The target is a CBS domain containing protein from Pseudonocardia, possibly a single domain of it: MATTTERPAPDDPVRRILRAPVASIPAERSAREVAEELVADEVGAVLVDGSHGPVGIVSERDVVTALATGSDLDRLQAADLMSTELVWADPDDGIGDVARRMREANVRHMPVRGTSGAVAGIVSVRDVLDVLAAPAD

The starting binder was a nanobody (VHH): EVQLVESGGGLVQPGRSLTLSCAASGFTFPIILMGWYRQAPGKQRELVAAITNGGTAYADSVKGRFTISRDNAKNSIYLQMNSLRPEDTALYYCAAKDRANPFKNYWGQGTQVTVSS

Backbone model:
């Protein structure tokens, strides 16, 4: 598969590097099921479904923290693990600005707003850093 | 001391409605989640509904039938349960998380809901 490749620049909009479709899981699913979803995707986070968009986000770090504190992943649910204070990006936000916001908010993942209240995708700190750290290859 | 006090449980026939209430007191840090969990005999406690600043979430088994709401002035939440079914029979617990301990729930003592003809 050959595509014309335009390498994204730090001033480019984050919609260029978001991941879609959005990985998400119902709030009542077990933490083990969350971990299985995380293994299946490359983003390292999943959204937790709400009635009008996501109500939370669970990262690989959240699952590791639960394990380290002795939690039973079959008893915990996504709602128990999730961060409820989501940090959102808009699709036209600059990649460099998103990087600064990730650092300031101490988050590694940001959901990206879509049209009509939908979620367009997730951007990860890894994807942002790949842009910012890329040499003029 | 942190307290969560549930009320409103009871015995009802299938198809009828109940409203559960939970009042929270004693929190010194902001509450970031409140919710309802239920535990049927011999089963694990499971999420029913949660409410956060970002919105609400429901277990698939109750969507369209149950509605969670919150009165921030009273630090109280409510669960309107419509079209009740026998499988909704359980002990219903109020839960809350504060910002200081987001990985731990505070729990109420529970209120019994029994749906039987």
């Amino acid at each position: 598969m050959a595509t014309t490749t335009e390498r994204p620049a730090p001033d480019d909009p984050v919609r260029r590097i978001l991941r879609a479709p959005v990985a998400s899981i119902p709030a009542e699913r077990s933490a083990r099921e969350v971990a299985e979803e995380l293994v299946a995707d490359e983003v390292g986070a999943v959204l937790v479904d709400g009635s009008h968009g996501p109500v939370g986000i669970v990262s690989e770090r959240d699952v590791v923290t639960a394990l380290a504190t002795g939690s039973d992943l079959d008893r915990l649910q996504a709602a128990d693990l999730m961060s409820t204070e989501l940090v959102w990006a808009d699709p036209d936000d600059g990649i460099g600005d998103v990087a600064r916001r990730m650092r300031e908010a101490n988050v590694r993942h940001m959901p990206v707003r879509g049209t009509s209240g939908a979620v367009a995708g997730i951007v990860s700190v890894r994807d942002v850093l790949d842009v910012l750290a890329a040499p003029a290859d | 001391e942190v307290q969560l006090v549930e009320s409103g449980g009871g015995l009802v026939q299938p198809g009828r409605s109940l409203t559960l209430s939970c009042a929270a007191s004693g929190f010194t840090f902001p509450i970031i989640l409140m919710g309802w969990y239920r535990q049927a005999p011999g089963k694990q406690r499971e999420l029913v509904a949660a409410i956060t600043n970002g919105g609400t979430a429901y277990a698939d088994s109750v969507k369209g039938r149950f509605t969670i709401s919150r009165d921030n002035a009273k630090n109280s939440i409510y669960l309107q349960m419509n079209s009740l079914r026998p499988e909704d029979t359980a002990l219903y617990y109020c839960a809350a998380k504060d910002r200081a301990n987001p990985f731990k729930n505070y729990w109420g003592q529970g209120t019994q809901v029994t749906v039987s003809s």

The site combined loops with a short helical stretch and was rich in acidic residues. Target D80 took hydrogen bonds from binder Y37, K97 and N105, while target T84 lay against binder L33 and T52. Target E85 formed a salt bridge with binder R99, and target S51 hydrogen bonded with binder T56. Binder L47 rested on target A27, E28 and A79, with binder A59 and D60 also meeting E28. Residues are numbered sequentially along each chain, without an antibody numbering scheme. Every structure and binding outcome described here was computed, and none was measured.

The first variant carried K97R, in CDR3, and was predicted to bind far worse than the start. The lysine had lain against target D80 and hydrogen bonded to its backbone. Arginine keeps the positive charge but has a longer, broader tip, which may have been hard to accommodate in this design. The variant had no reliable pose in which to check that idea.

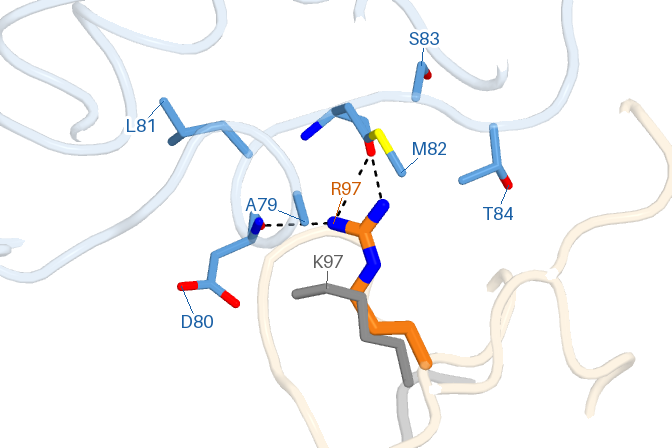
K97R near target A79, D80 and M82, with the old side chain in gray, the new one in orange and target residues in blue. Dashes in these pictures mark polar contacts in a single prediction; the text goes by what most predictions agree on, which may be fewer bonds.

Y58D+N105Y, in CDR2 and CDR3, came out far behind the start in the prediction. Binder Y58 had only grazed target E28 and S51, whereas N105 had hydrogen bonded to target D80. Adding an acid near E28 or crowding D80 with a ring could each be costly, but the variant could not be placed with confidence, and the substitutions were not separated.

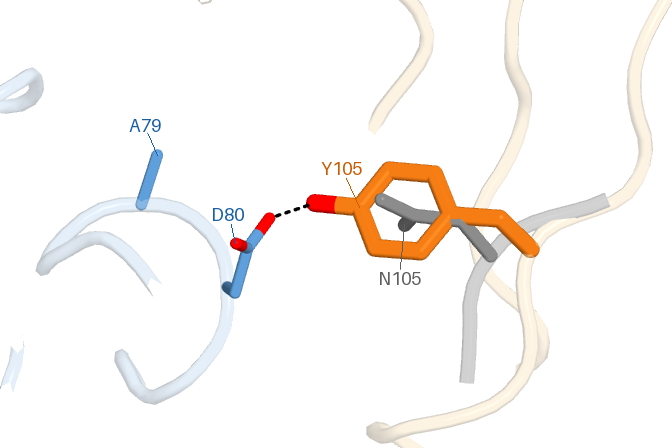
N105Y beside target A79 and D80.

F29S, in CDR1, gave a better predicted binder and became the best design so far. Neither phenylalanine nor serine made steady contact with the target, although binder framework residue Q44 now lay against target R75. An indirect effect on the loop's shape is possible, but the contacts do not explain the gain.

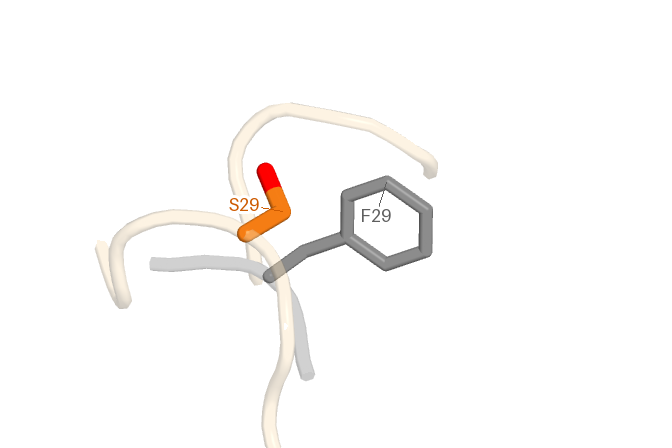
F29S, with no target residue close enough to be drawn.

On the F29S background, Y58R+F103K was expected to hurt binding greatly. Binder Y58 had sat at the fringe of the interface, and F103, in CDR3, had rested on target T65. Both aromatic rings gave way to flexible, positive side chains, but without a dependable pose the loss could not be assigned to either.

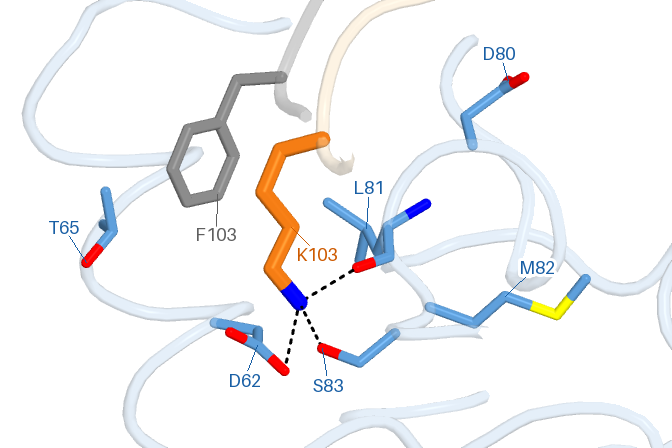
F103K among target D62, T65, L81, M82 and S83.

A59R+K97R was predicted to bind better than the F29S design, and both substitutions were carried forward. In CDR2, R59 lay against target E28 as the alanine had, bringing positive charge near an acid. Binder R97 hydrogen bonded to the backbone of target A79 as well as D80. Elsewhere, binder F103 traded target T65 for L81, and binder N105 lost its hydrogen bond to D80.

K97R alone had fared badly in the starting design, so its effect apparently depended on S29, R59 or both. Neither member of the pair can take sole credit.

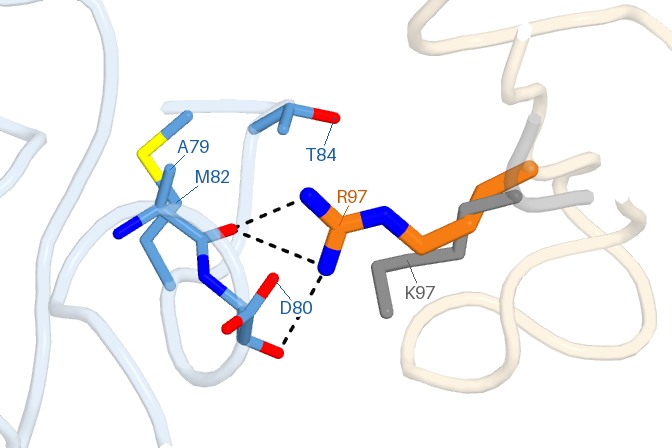
K97R with target A79, D80, M82 and T84.

Y58S left predicted binding about the same and was not kept. The tyrosine had brushed target E28 and S51, and the serine brushed only E28. The ring therefore seemed dispensable, suggesting that the earlier losses involving this position came from the added charges or the accompanying substitutions.

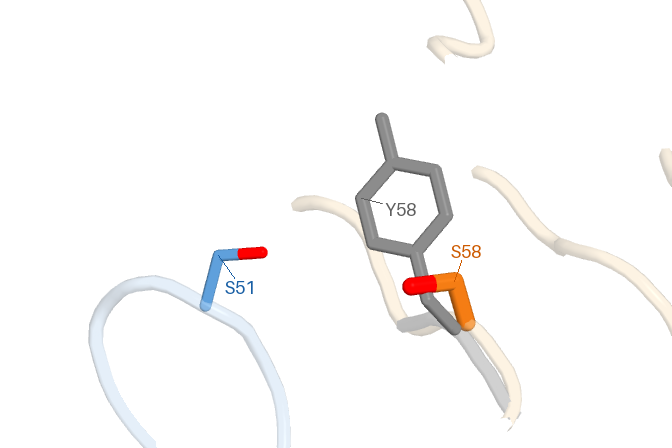
Y58S near target S51.

With R59K, the prediction was level with the best design so far, and arginine stayed. Lysine lay against target E28 just as arginine had. Both are long and positively charged, which probably made them interchangeable beside this acid.

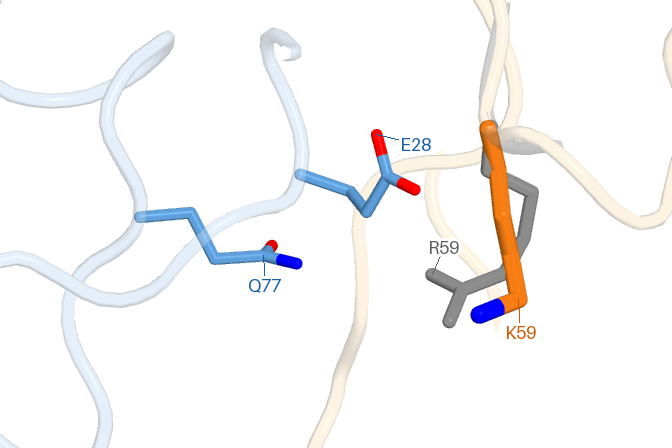
R59K beside target E28 and Q77.

I32N, in CDR1, made little difference to predicted binding and was set aside. The backbone hydrogen bond to target T84 survived, while the isoleucine's contact with target E85 disappeared. Meanwhile, binder R97 gained a hydrogen bond to the backbone of target M82, and binder F103 reached target D62. These changes may have offset one another.

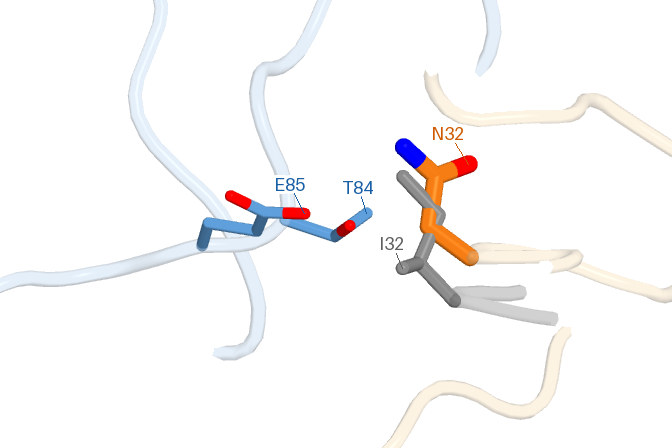
I32N next to target T84 and E85.

R97F produced a far poorer predicted binder than the best design so far. Arginine had donated hydrogen bonds to the backbone of target A79 and D80, which a phenylalanine side chain cannot do. No trustworthy pose emerged, but the result suggests that this position needed a polar, positive group.

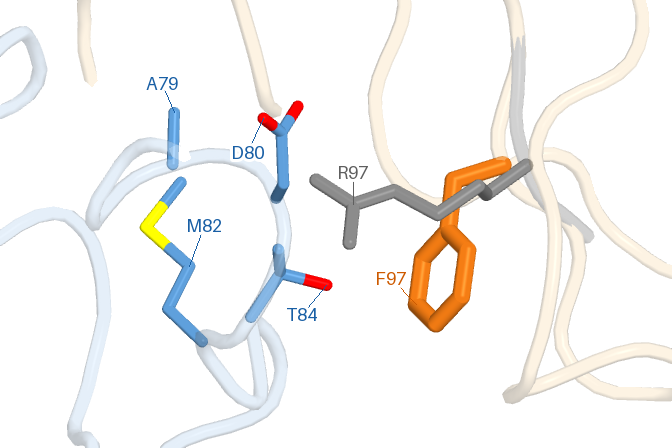
R97F laid onto the earlier design's pose, near target A79, D80, M82 and T84.

A57D+F103W was predicted to bind much worse. Binder A57, in CDR2, had lightly touched target A27, D49, G50 and V55, while F103 had rested on target L81, M82 and S83. The aspartate may have been repelled by D49, or the tryptophan may have been too bulky. The complex was too uncertain to distinguish these possibilities.

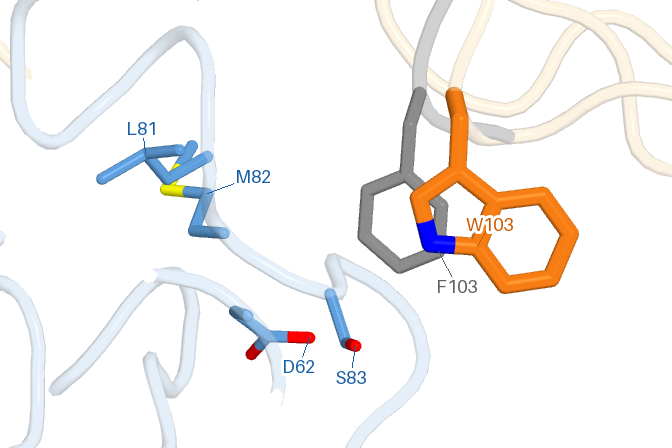
F103W laid onto the earlier design's pose, near target D62, L81, M82 and S83.

G54V, in CDR2, came out far behind in the prediction. Glycine had skimmed target P54 and V55. Valine pressed against V55, while binder I32 lost its contact with target E85. Glycine fits tight spaces and allows backbone angles that a branched residue resists, so the added hydrophobic contact may have come at the price of a strained or displaced loop.

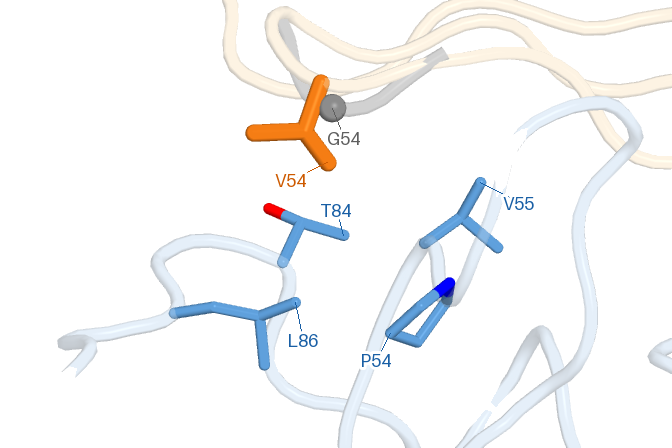
G54V with target P54, V55, T84 and L86.

F103K, this time alone, was expected to help binding and joined the best design so far. Lysine preserved the phenylalanine's contacts with target L81, M82 and S83, and added a salt bridge to target D62 and a hydrogen bond to the L81 backbone. Binder R97 exchanged its hydrogen bond to the backbone of target D80 for a salt bridge with that residue, and binder L47 lost contact with target E28.

Lysine probably suited this spot because its hydrocarbon stem could replace the ring's packing while its charged tip reached polar partners. The earlier loss with Y58R+F103K thus pointed to Y58R or to the different background.

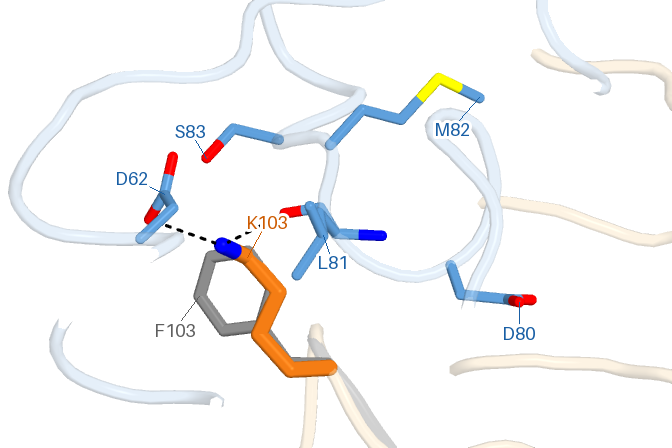
F103K among target D62, D80, L81, M82 and S83.

I32R+T52D was a much poorer predicted binder than the design that now carried K103. Binder I32 had contacted target T84 and E85, and T52, in CDR2, had lain against T84. The variant found no convincing pose. One possible cost was stripping water from a charged aspartate where a neutral threonine had fitted.

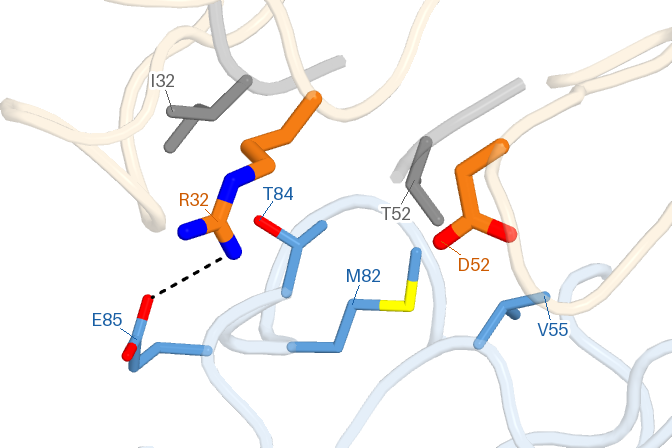
I32R+T52D near target V55, M82, T84 and E85.

I32R alone was predicted to bind worse than the best design so far, though the drop was smaller than with T52D included. Arginine formed a salt bridge with target E85, but the backbone hydrogen bond to T84 was lost. Binder R97 also lost its packing and salt bridge with target D80, and binder R99 no longer lay against E85. The new charge pair apparently did not repay the contacts it disturbed.

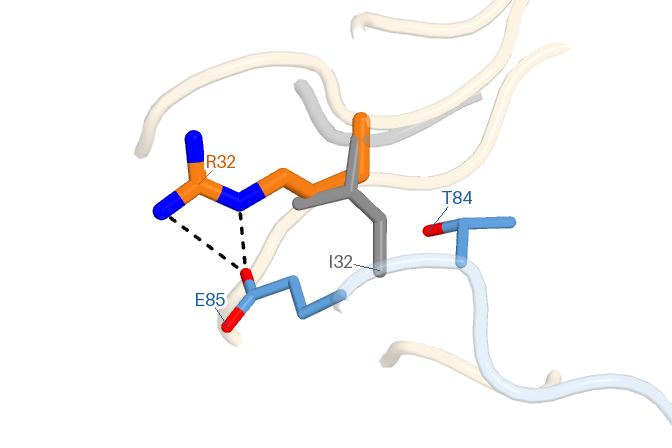
I32R beside target T84 and E85.

A57F came out about even in the prediction and was not retained. Where alanine had made only glancing contact, the ring settled against target A27, V55, A79 and M82. However, binder I32 lost its backbone hydrogen bond to target T84, and binder L33 and R97 lost their packing on target T84 and D80, respectively. Filling this hydrophobic patch seemed to loosen the interface elsewhere.

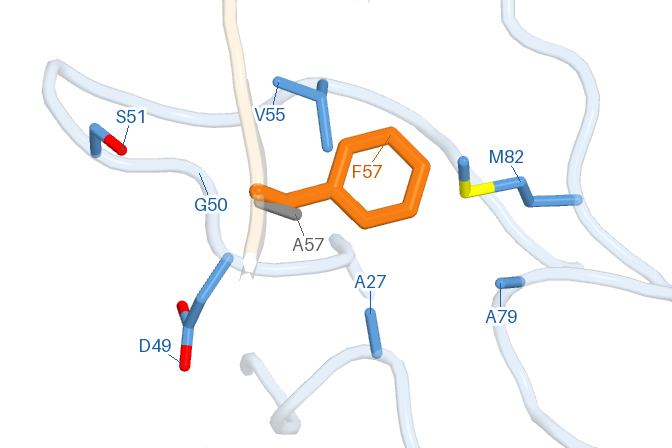
A57F among target A27, D49, V55, A79 and M82.

The best design overall was F29S+A59R+K97R+F103K, which was predicted to bind far better than the start and had a confidently modelled interface. Its sequence was: EVQLVESGGGLVQPGRSLTLSCAASGFTSPIILMGWYRQAPGKQRELVAAITNGGTAYRDSVKGRFTISRDNAKNSIYLQMNSLRPEDTALYYCAARDRANPKKNYWGQGTQVTVSS

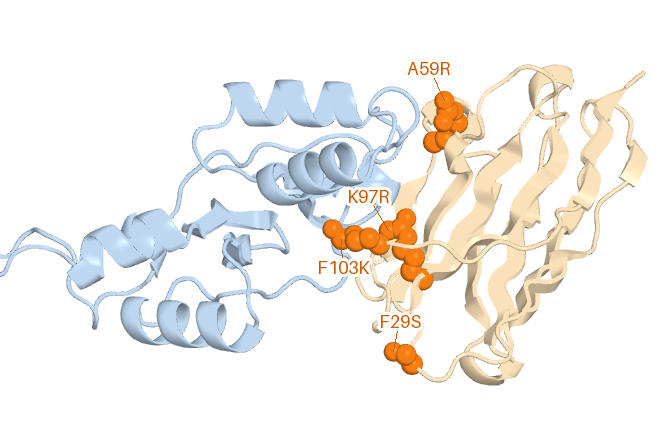
The whole final complex, with the target in pale blue, the binder in pale orange and side chains that differ from the start as orange spheres.

Against this target, the predictions favored a positive CDR3, with binder R97, R99 and K103 paired with target D80, E85 and D62, respectively. Lysine at binder position 103 supplied both packing and charge, while arginine at 97 was favored only alongside S29 and a long, positive residue at 59. Around these, binder Y37 and T56 provided hydrogen bonds, L47 covered target A27 and A79, and the uncharged I32, L33 and T52 held target T84.

The predictions argued against phenylalanine at binder position 97, valine in place of G54 and arginine at 32. Acids at 52 or 57, either charge at 58, tryptophan at 103 and tyrosine at 105 were also suspect, though they were tried only in pairs. Overall, the predictions favored side chains that reached the target's acids while preserving the hold on target D80 and T84.